# Nanobody variants against a TubC docking domain protein

The target is a TubC N-terminal docking domain-containing protein from Burkholderiales.

Target sequence: MEKLNLLRALADAGCQLAVQVPVLTGSHTVIATPEQALRLLQDKQEAYGELMGLNRTDYIEWLTSQGSVYCSATTQKGYRCRNTIVSATFLEPSAWKTTCETGGYCAMHAG

Starting nanobody binder, numbered sequentially along its chain: QWQLVESGGGLVQAGGSLRLSCTASGRTSSNYSAGWYRQTAGNEREWVAFIASDGYTIYADSVKGRFTISRDNAKNTVYLQMNSLKPEDTAVYYCARFDIDLRRKKPYRYWGQGTPVTVSS

Predicted complex (target, then binder):
Amino acid sequence: MEKLNLLRALADAGCQLAVQVPVLTGSHTVIATPEQALRLLQDKQEAYGELMGLNRTDYIEWLTSQGSVYCSATTQKGYRCRNTIVSATFLEPSAWKTTCETGGYCAMHAG
Amino acid sequence: QWQLVESGGGLVQAGGSLRLSCTASGRTSSNYSAGWYRQTAGNEREWVAFIASDGYTIYADSVKGRFTISRDNAKNTVYLQMNSLKPEDTAVYYCARFDIDLRRKKPYRYWGQGTPVTVSS
Repeated sequence: MEKLNLLRALADAGCQLAVQVPVLTGSHTVIATPEQALRLLQDKQEAYGELMGLNRTDYIEWLTSQGSVYCSATTQKGYRCRNTIVSATFLEPSAWKTTCETGGYCAMHAG
Repeated sequence: QWQLVESGGGLVQAGGSLRLSCTASGRTSSNYSAGWYRQTAGNEREWVAFIASDGYTIYADSVKGRFTISRDNAKNTVYLQMNSLKPEDTAVYYCARFDIDLRRKKPYRYWGQGTPVTVSS
């Protein structure tokens, strides 16, 4: 592809492909490979996720939840508990992902 | 303590438009993110749109291209512009605001009571 070859040539010439990735407190600058930069033009959220170590869906959930993992319990009125799992707020991407996979309960529902 | 006041809901024909507003009253931080969620009877609340503290916006796939989240900090208001409305957009819409304080790591709160939107065919 013509675009990828250009990006690779720039990187080979010493250009750093810097990407501003939206994170919890603004943006974080990450140096992308030419392949990652091309993905940014194709699917911005997927590329941002890759640069943060998350797939597209997880990156969106991480950002929109502000790094929170919510309790798995259902309240007596039938609503999903809106408390976070103990200490599961404002987490970095890897810690957030691990906590999501583990699951858990807030202090009110821990049993 | 501050509250969110939601407005702009109502009945509209399919293909029509509505603009929801979410105004924070009282004292608020200037560094915040905000989101819109919606809920239909018998279903869990789903995320619709989000605006990050730096202004980056993201949308659920079901509304992308039709809905726009924005804010006016002078009016302390977050908006959801809903265009090309479909009957499946019928829901109660909720606003949430997340004041960012890295030192506190506080969970977010929903402050609005919701504003119903009905899209007739």

All structures and binding effects described here are computed predictions, not laboratory measurements.

## The CDR2 face and neighbouring loops

The first variant gives the binder glutamine in place of Phe50, leucine in place of Ile58 and lysine in place of Tyr110. The predicted consequence for complex formation is a large loss against the reference, the best design so far, which is initially the starting nanobody. In CDR2, Phe50 rests against target Leu63, Thr64 and Gln66, and Ile58 against target Gln45 and Ile60, while Tyr110 in CDR3 has no lasting contact. The variant cannot be placed reliably, so disturbed CDR2 packing is only an inference.

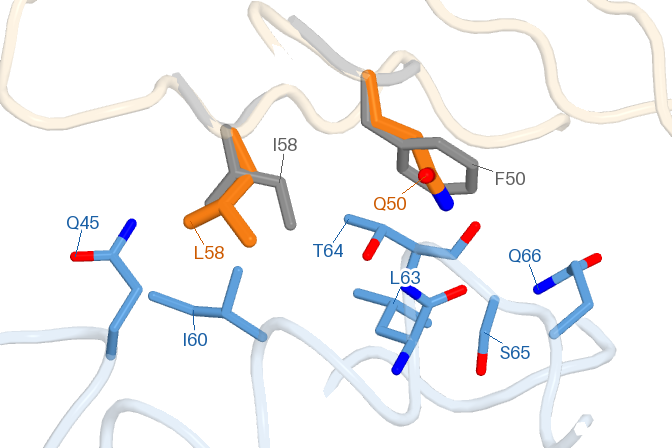
Glutamine in place of Phe50 and leucine in place of Ile58, overlaid on the reference pose near target Gln45, Ile60 and Leu63, with old side chains gray, new ones orange and target residues blue. Here and below, any dashes link polar atoms that lie close in one sampled model; a bond that most other predictions lack is treated as absent in the text.

The variant with asparagine in place of Thr57 and glycine in place of Ile100 is expected to bind less avidly than the reference. Thr57 only grazes target Gln45, whereas Ile100 leans on target Thr25. Glycine removes that side chain and may loosen CDR3, but no dependable pose emerges to test this.

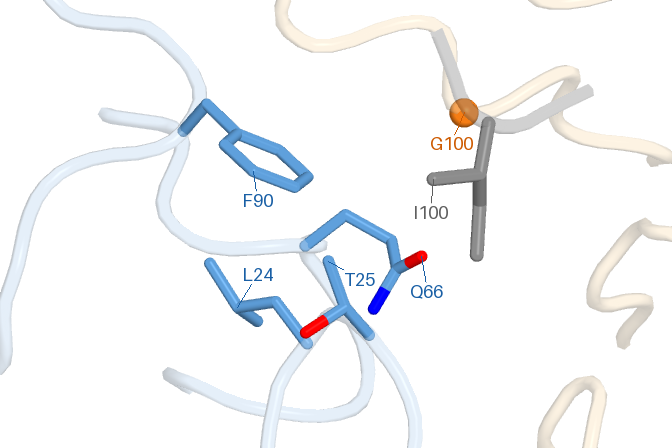
Glycine in place of Ile100, overlaid on the reference pose near target Leu24 and Thr25.

Should the binder carry glutamine in place of Phe50, tyrosine in place of Ile100 and leucine in place of Tyr108, its predicted affinity falls sharply. Tyr108 has no persistent partner, but the other two positions meet target Leu63 and Thr25, respectively. The new arrangement is uncertain, though the recurrence of polar Gln50 casts suspicion on it.

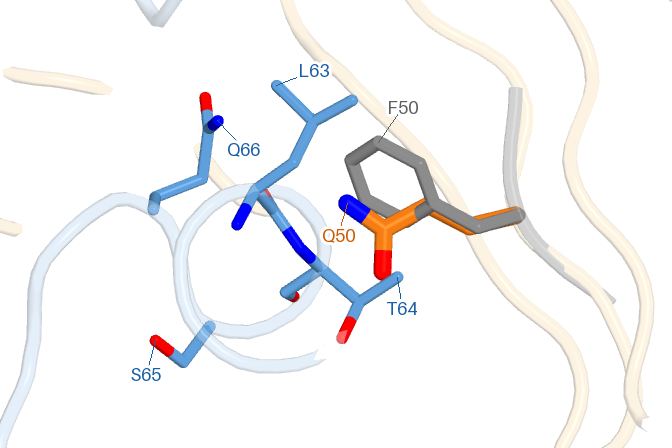
Glutamine in place of Phe50, overlaid on the reference pose beside target Leu63, Thr64 and Gln66.

With valine in place of Phe50 alone, the binder is predicted to associate far less readily, and has no well-defined pose. Valine is hydrophobic but short, which suggests that the surface around target Leu63 and Thr64 needs the reach and flat face of the ring.

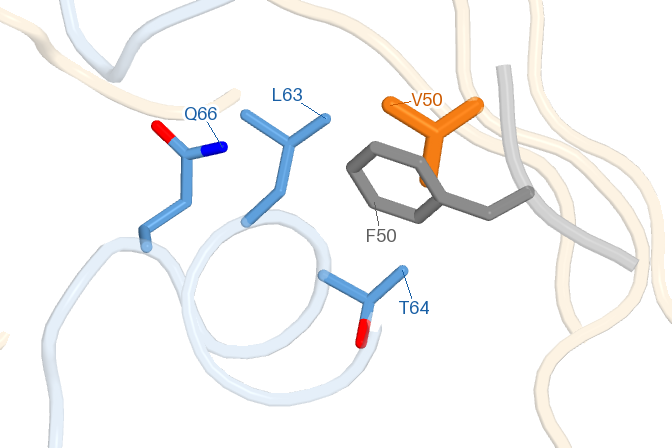
Valine in place of Phe50, beside target Leu63, Thr64 and Gln66.

Leucine in place of Phe50, glycine in place of Thr57 and arginine in place of Phe98 greatly reduce modelled target engagement. Both rings that lie against target Gln66 disappear, one exchanged for a charged group. No trustworthy complex results, and the three contributions cannot be separated.

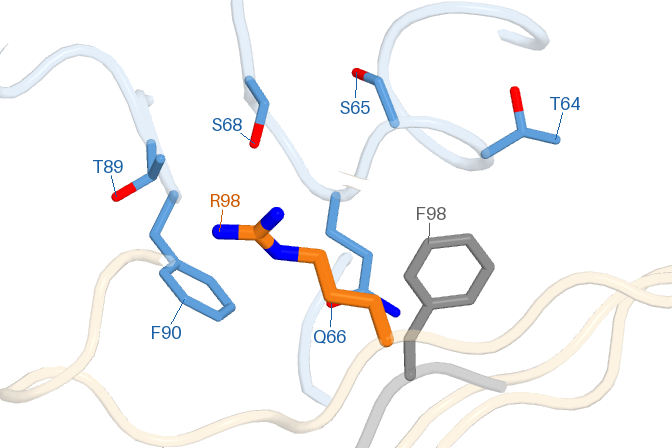
Arginine in place of Phe98, near target Ser65, Gln66 and Phe90.

## CDR1 and target Gln66

For glycine in place of Ser33, phenylalanine in place of Ile58 and arginine in place of Tyr110, the predicted consequence for complex formation is a loss. Glycine lacks the hydroxyl that lets Ser33 hydrogen-bond to target Gln66, and phenylalanine may crowd target Gln45 and Ile60. Both explanations are tentative because the pose is unresolved.

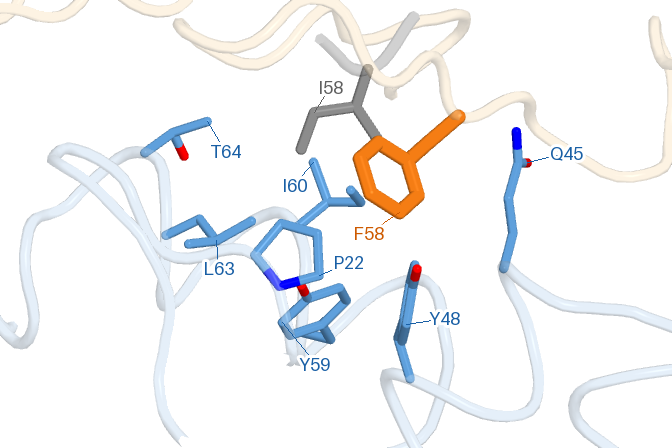
Phenylalanine in place of Ile58, near target Gln45, Tyr48 and Ile60.

The variant with only leucine in place of Ser33 is expected to bind far less avidly than the reference. It finds no convincing fit on the target. Leucine's side chain cannot hydrogen-bond to target Gln66, and is probably too bulky for the space that serine occupies.

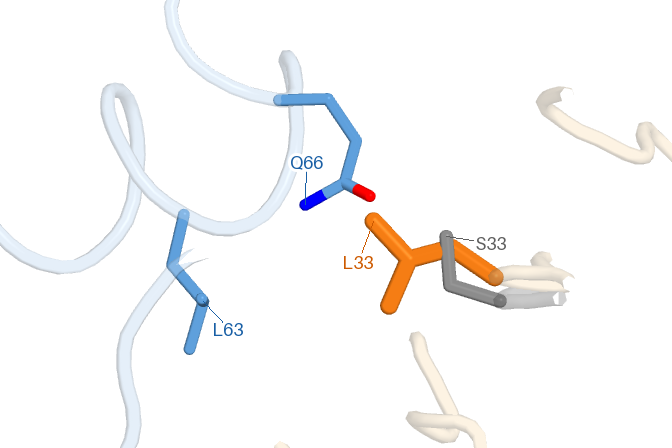
Leucine in place of Ser33, overlaid on the reference pose beside target Leu63 and Gln66.

## The CDR3 edge

Should the binder carry glutamine in place of Arg109, its predicted affinity rises, and this variant becomes the reference. Arg109 has no stable contact, and Gln109 merely brushes target Ser68, although binder Gln39 gains a hydrogen bond to target Arg82. The local contacts explain little. Removing a positive charge may ease approach to a site bearing several arginines.

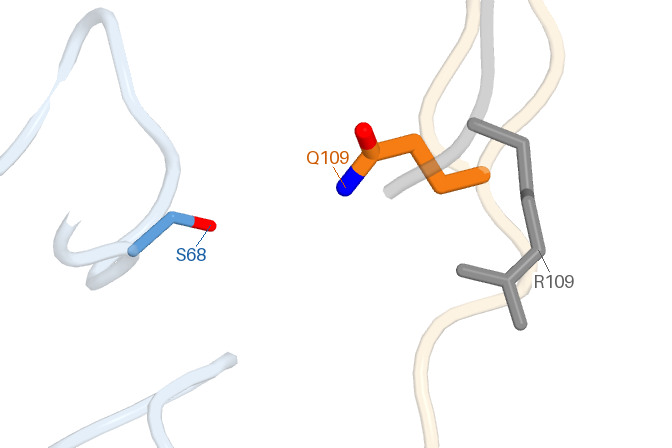
Glutamine in place of Arg109 near target Ser68, with the previous binder overlaid on the new pose.

## CDR2 between target Pro22 and Gln45

With threonine in place of Ile58, the binder is predicted to associate far less readily than the new reference, and its placement becomes uncertain. Threonine keeps the branched shape but is smaller and polar, so nonpolar bulk against target Gln45 and Ile60 appears to matter.

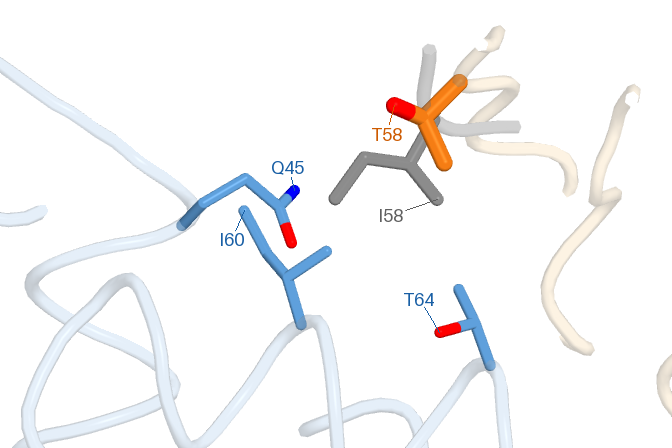
Threonine in place of Ile58, beside target Gln45, Ile60 and Thr64.

Glutamate in place of Asp54, isoleucine in place of Tyr56 and tryptophan in place of Leu102 improve modelled engagement, and all three enter the reference. The binder shifts, moving position 54 from target Gly26 to Ser27. Ile56 lies against target Gln20, Pro22 and Tyr48, giving up tyrosine's hydrogen bond to target Gln45, and Trp102 abandons leucine's contact with target Thr25.

Elsewhere, binder Ala52 and Ile58 gain packing against target Pro22 and Tyr48, respectively, and binder Thr57 forms a backbone hydrogen bond with target Lys44. These gains may outweigh the hydrogen bonds lost by binder Ser33 and Gln39, but no single replacement can take the credit.

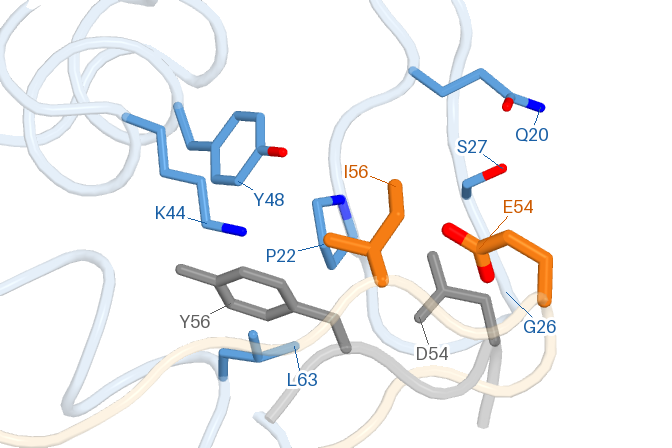
Isoleucine in place of Tyr56 and glutamate in place of Asp54, near target Gln20, Pro22, Ser27 and Tyr48.

For leucine in place of Phe50, phenylalanine in place of Glu54 and glutamate in place of Phe98, the predicted consequence is a large loss of binding. The old residues touch target Leu63, Ser27 and Gln66, respectively; the new ones cannot be located reliably. Removal of the same two rings is again a plausible cause.

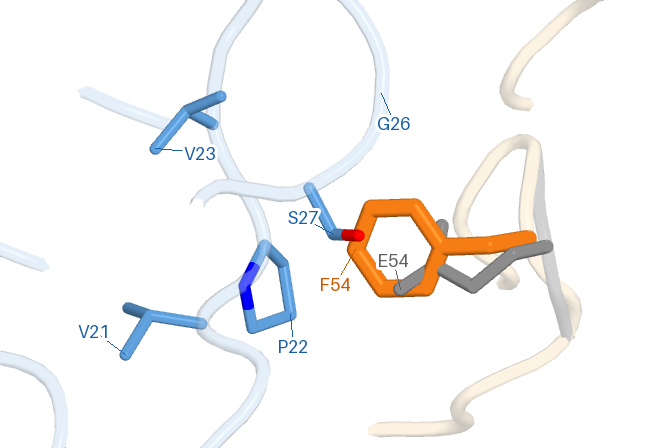
Phenylalanine in place of Glu54, overlaid on the reference pose near target Pro22, Gly26 and Ser27.

The variant with tyrosine in place of Glu54 is expected to bind about as avidly as the reference, and is not kept. Tyrosine retains contact with target Ser27, adds target Gln20, Pro22 and Gly26, and hydrogen-bonds to that glutamine's backbone. Binder Ile56, however, loses target Gln20 and Pro22, so the two side chains seem to compete for one surface.

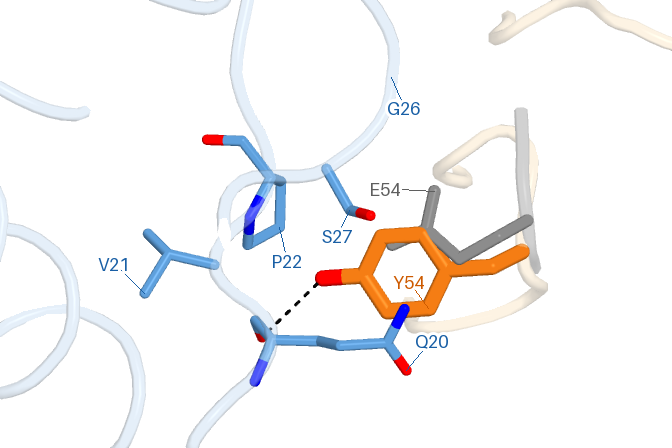
Tyrosine in place of Glu54, near target Gln20, Pro22, Gly26 and Ser27.

## CDR2 and the CDR3 contacts at target Phe90

Should the binder carry glutamine in place of Thr57, threonine in place of Ile58 and tryptophan in place of Lys106, its predicted affinity falls steeply. In the reference, Thr57 bonds to target Lys44, Ile58 meets target Gln45 and Tyr48, and Lys106 hydrogen-bonds to target Thr89 while touching target Phe90. No secure pose emerges. Thr58, already costly alone, may suffice to explain the fall.

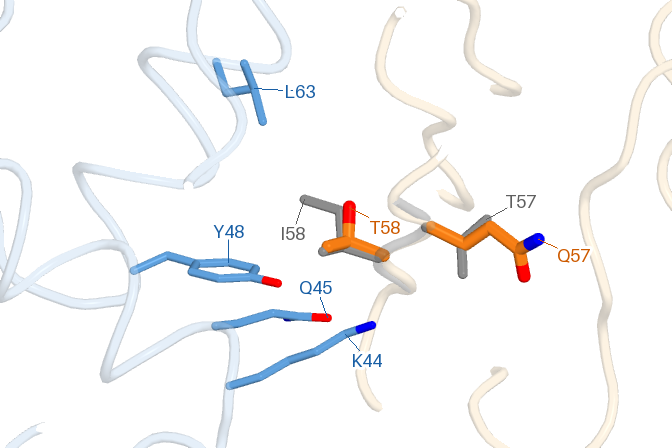
Glutamine in place of Thr57 and threonine in place of Ile58, overlaid on the reference pose near target Lys44, Gln45 and Tyr48.

With tyrosine in place of Ile56 and valine in place of Pro107, the binder is predicted to associate more readily, and becomes the reference. The pose shifts again. Tyr56 meets target Pro22 and Leu63 and recovers its hydrogen bond to target Gln45, as binder Ser33 does to target Gln66, while binder Ala52 leaves target Pro22.

Val107 keeps proline's contact with target Phe90, adds target Gln66 and makes a backbone hydrogen bond to target Thr89, plausibly through the amide hydrogen that proline lacks. Neither replacement is tested alone, so their shares of the gain are unknown.

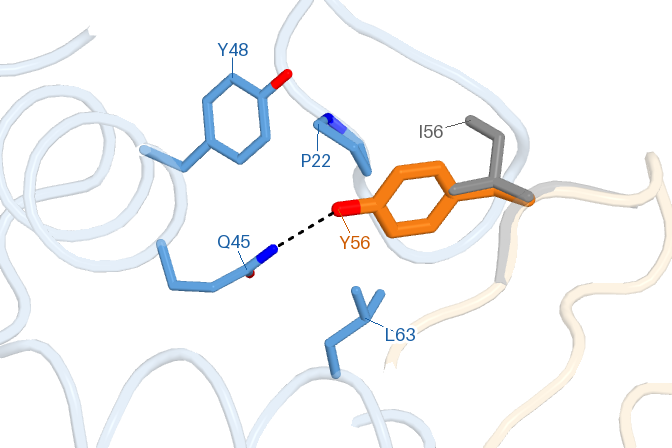
Tyrosine in place of Ile56 near target Pro22, Gln45 and Leu63, with the previous binder overlaid on the new pose.

Asparagine in place of Ser33, phenylalanine in place of Tyr56 and leucine in place of Phe98 reduce modelled engagement. Asn33 still hydrogen-bonds to target Gln66, and Leu98 still touches target Ser65 and Gln66. Phe56 keeps its packing but has no hydroxyl for target Gln45, and binder Phe50 loses contact with target Gln66. Either loss may contribute.

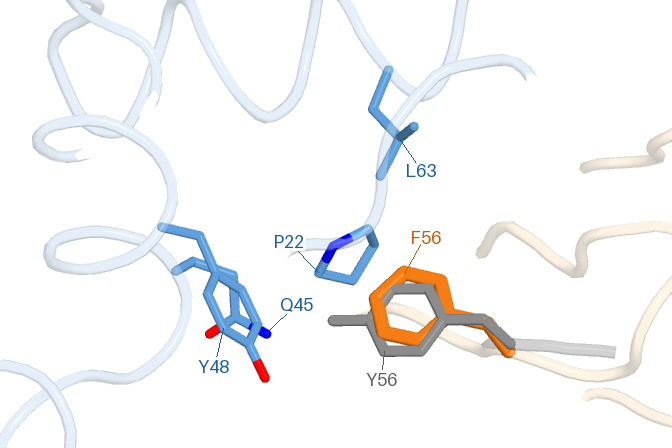
Phenylalanine in place of Tyr56, near target Pro22, Gln45 and Leu63.

Aspartate in place of Glu54, serine in place of Trp102 and arginine in place of Lys105 make essentially no predicted difference to complex formation, so the reference stands. Position 54 eases away from target Gly26, and Ser102 only skims target Thr25 and Phe90, where tryptophan has no regular contact. Arginine lies against target Phe90 as lysine does, consistent with their similarly long side chains.

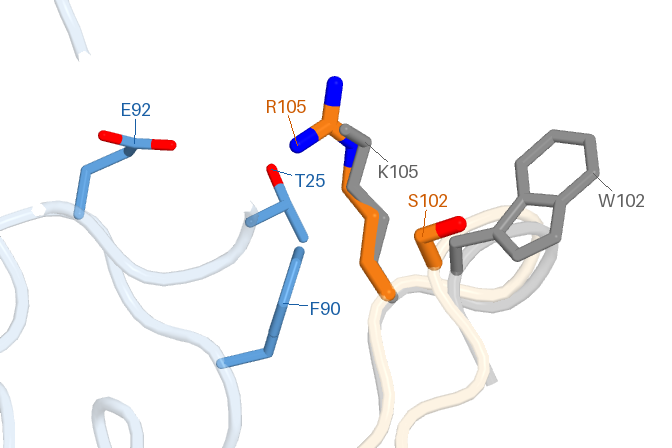
Arginine in place of Lys105 and serine in place of Trp102, near target Thr25, Phe90 and Glu92.

## The whole interface

The best design differs from the start by Glu54, Trp102, Val107 and Gln109, and is predicted to bind far better, with a confidently modelled interface.

Its sequence: QWQLVESGGGLVQAGGSLRLSCTASGRTSSNYSAGWYRQTAGNEREWVAFIASEGYTIYADSVKGRFTISRDNAKNTVYLQMNSLKPEDTAVYYCARFDIDWRRKKVYQYWGQGTPVTVSS

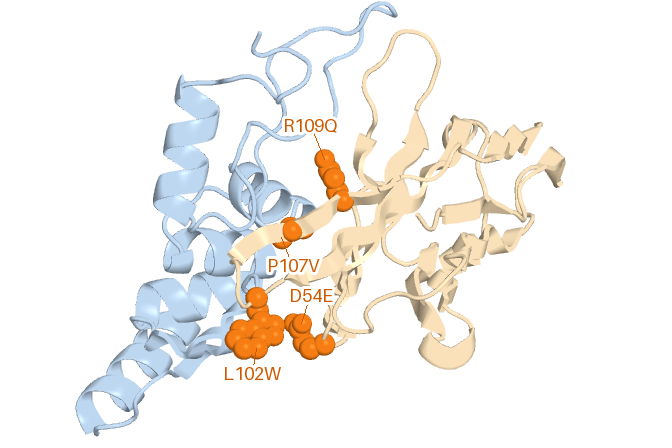
The final complex, with the target pale blue, the binder pale orange and side chains that differ from the start as orange spheres.

The predictions favor a binder with aromatic Phe50 against target Leu63, Thr64 and Gln66, nonpolar Ile58 against target Gln45, and small, polar Ser33 beside target Gln66. Single replacements support each of these choices. Evidence for Phe98, Tyr56 and Val107 comes only from combinations, and isoleucine also serves at position 56 in a shifted pose. Neutral Gln109, which finally hydrogen-bonds to target Tyr70, is preferred to arginine.

The binder's framework adds Trp47 against target Ile60 and Thr64, and a salt bridge from Asp61 to target Arg56, though neither is varied. Binder positions 54 and 102 appear tolerant. The predictions argue against removing the ring at 50, placing a smaller polar residue at 58, or putting a bulky nonpolar one at 33.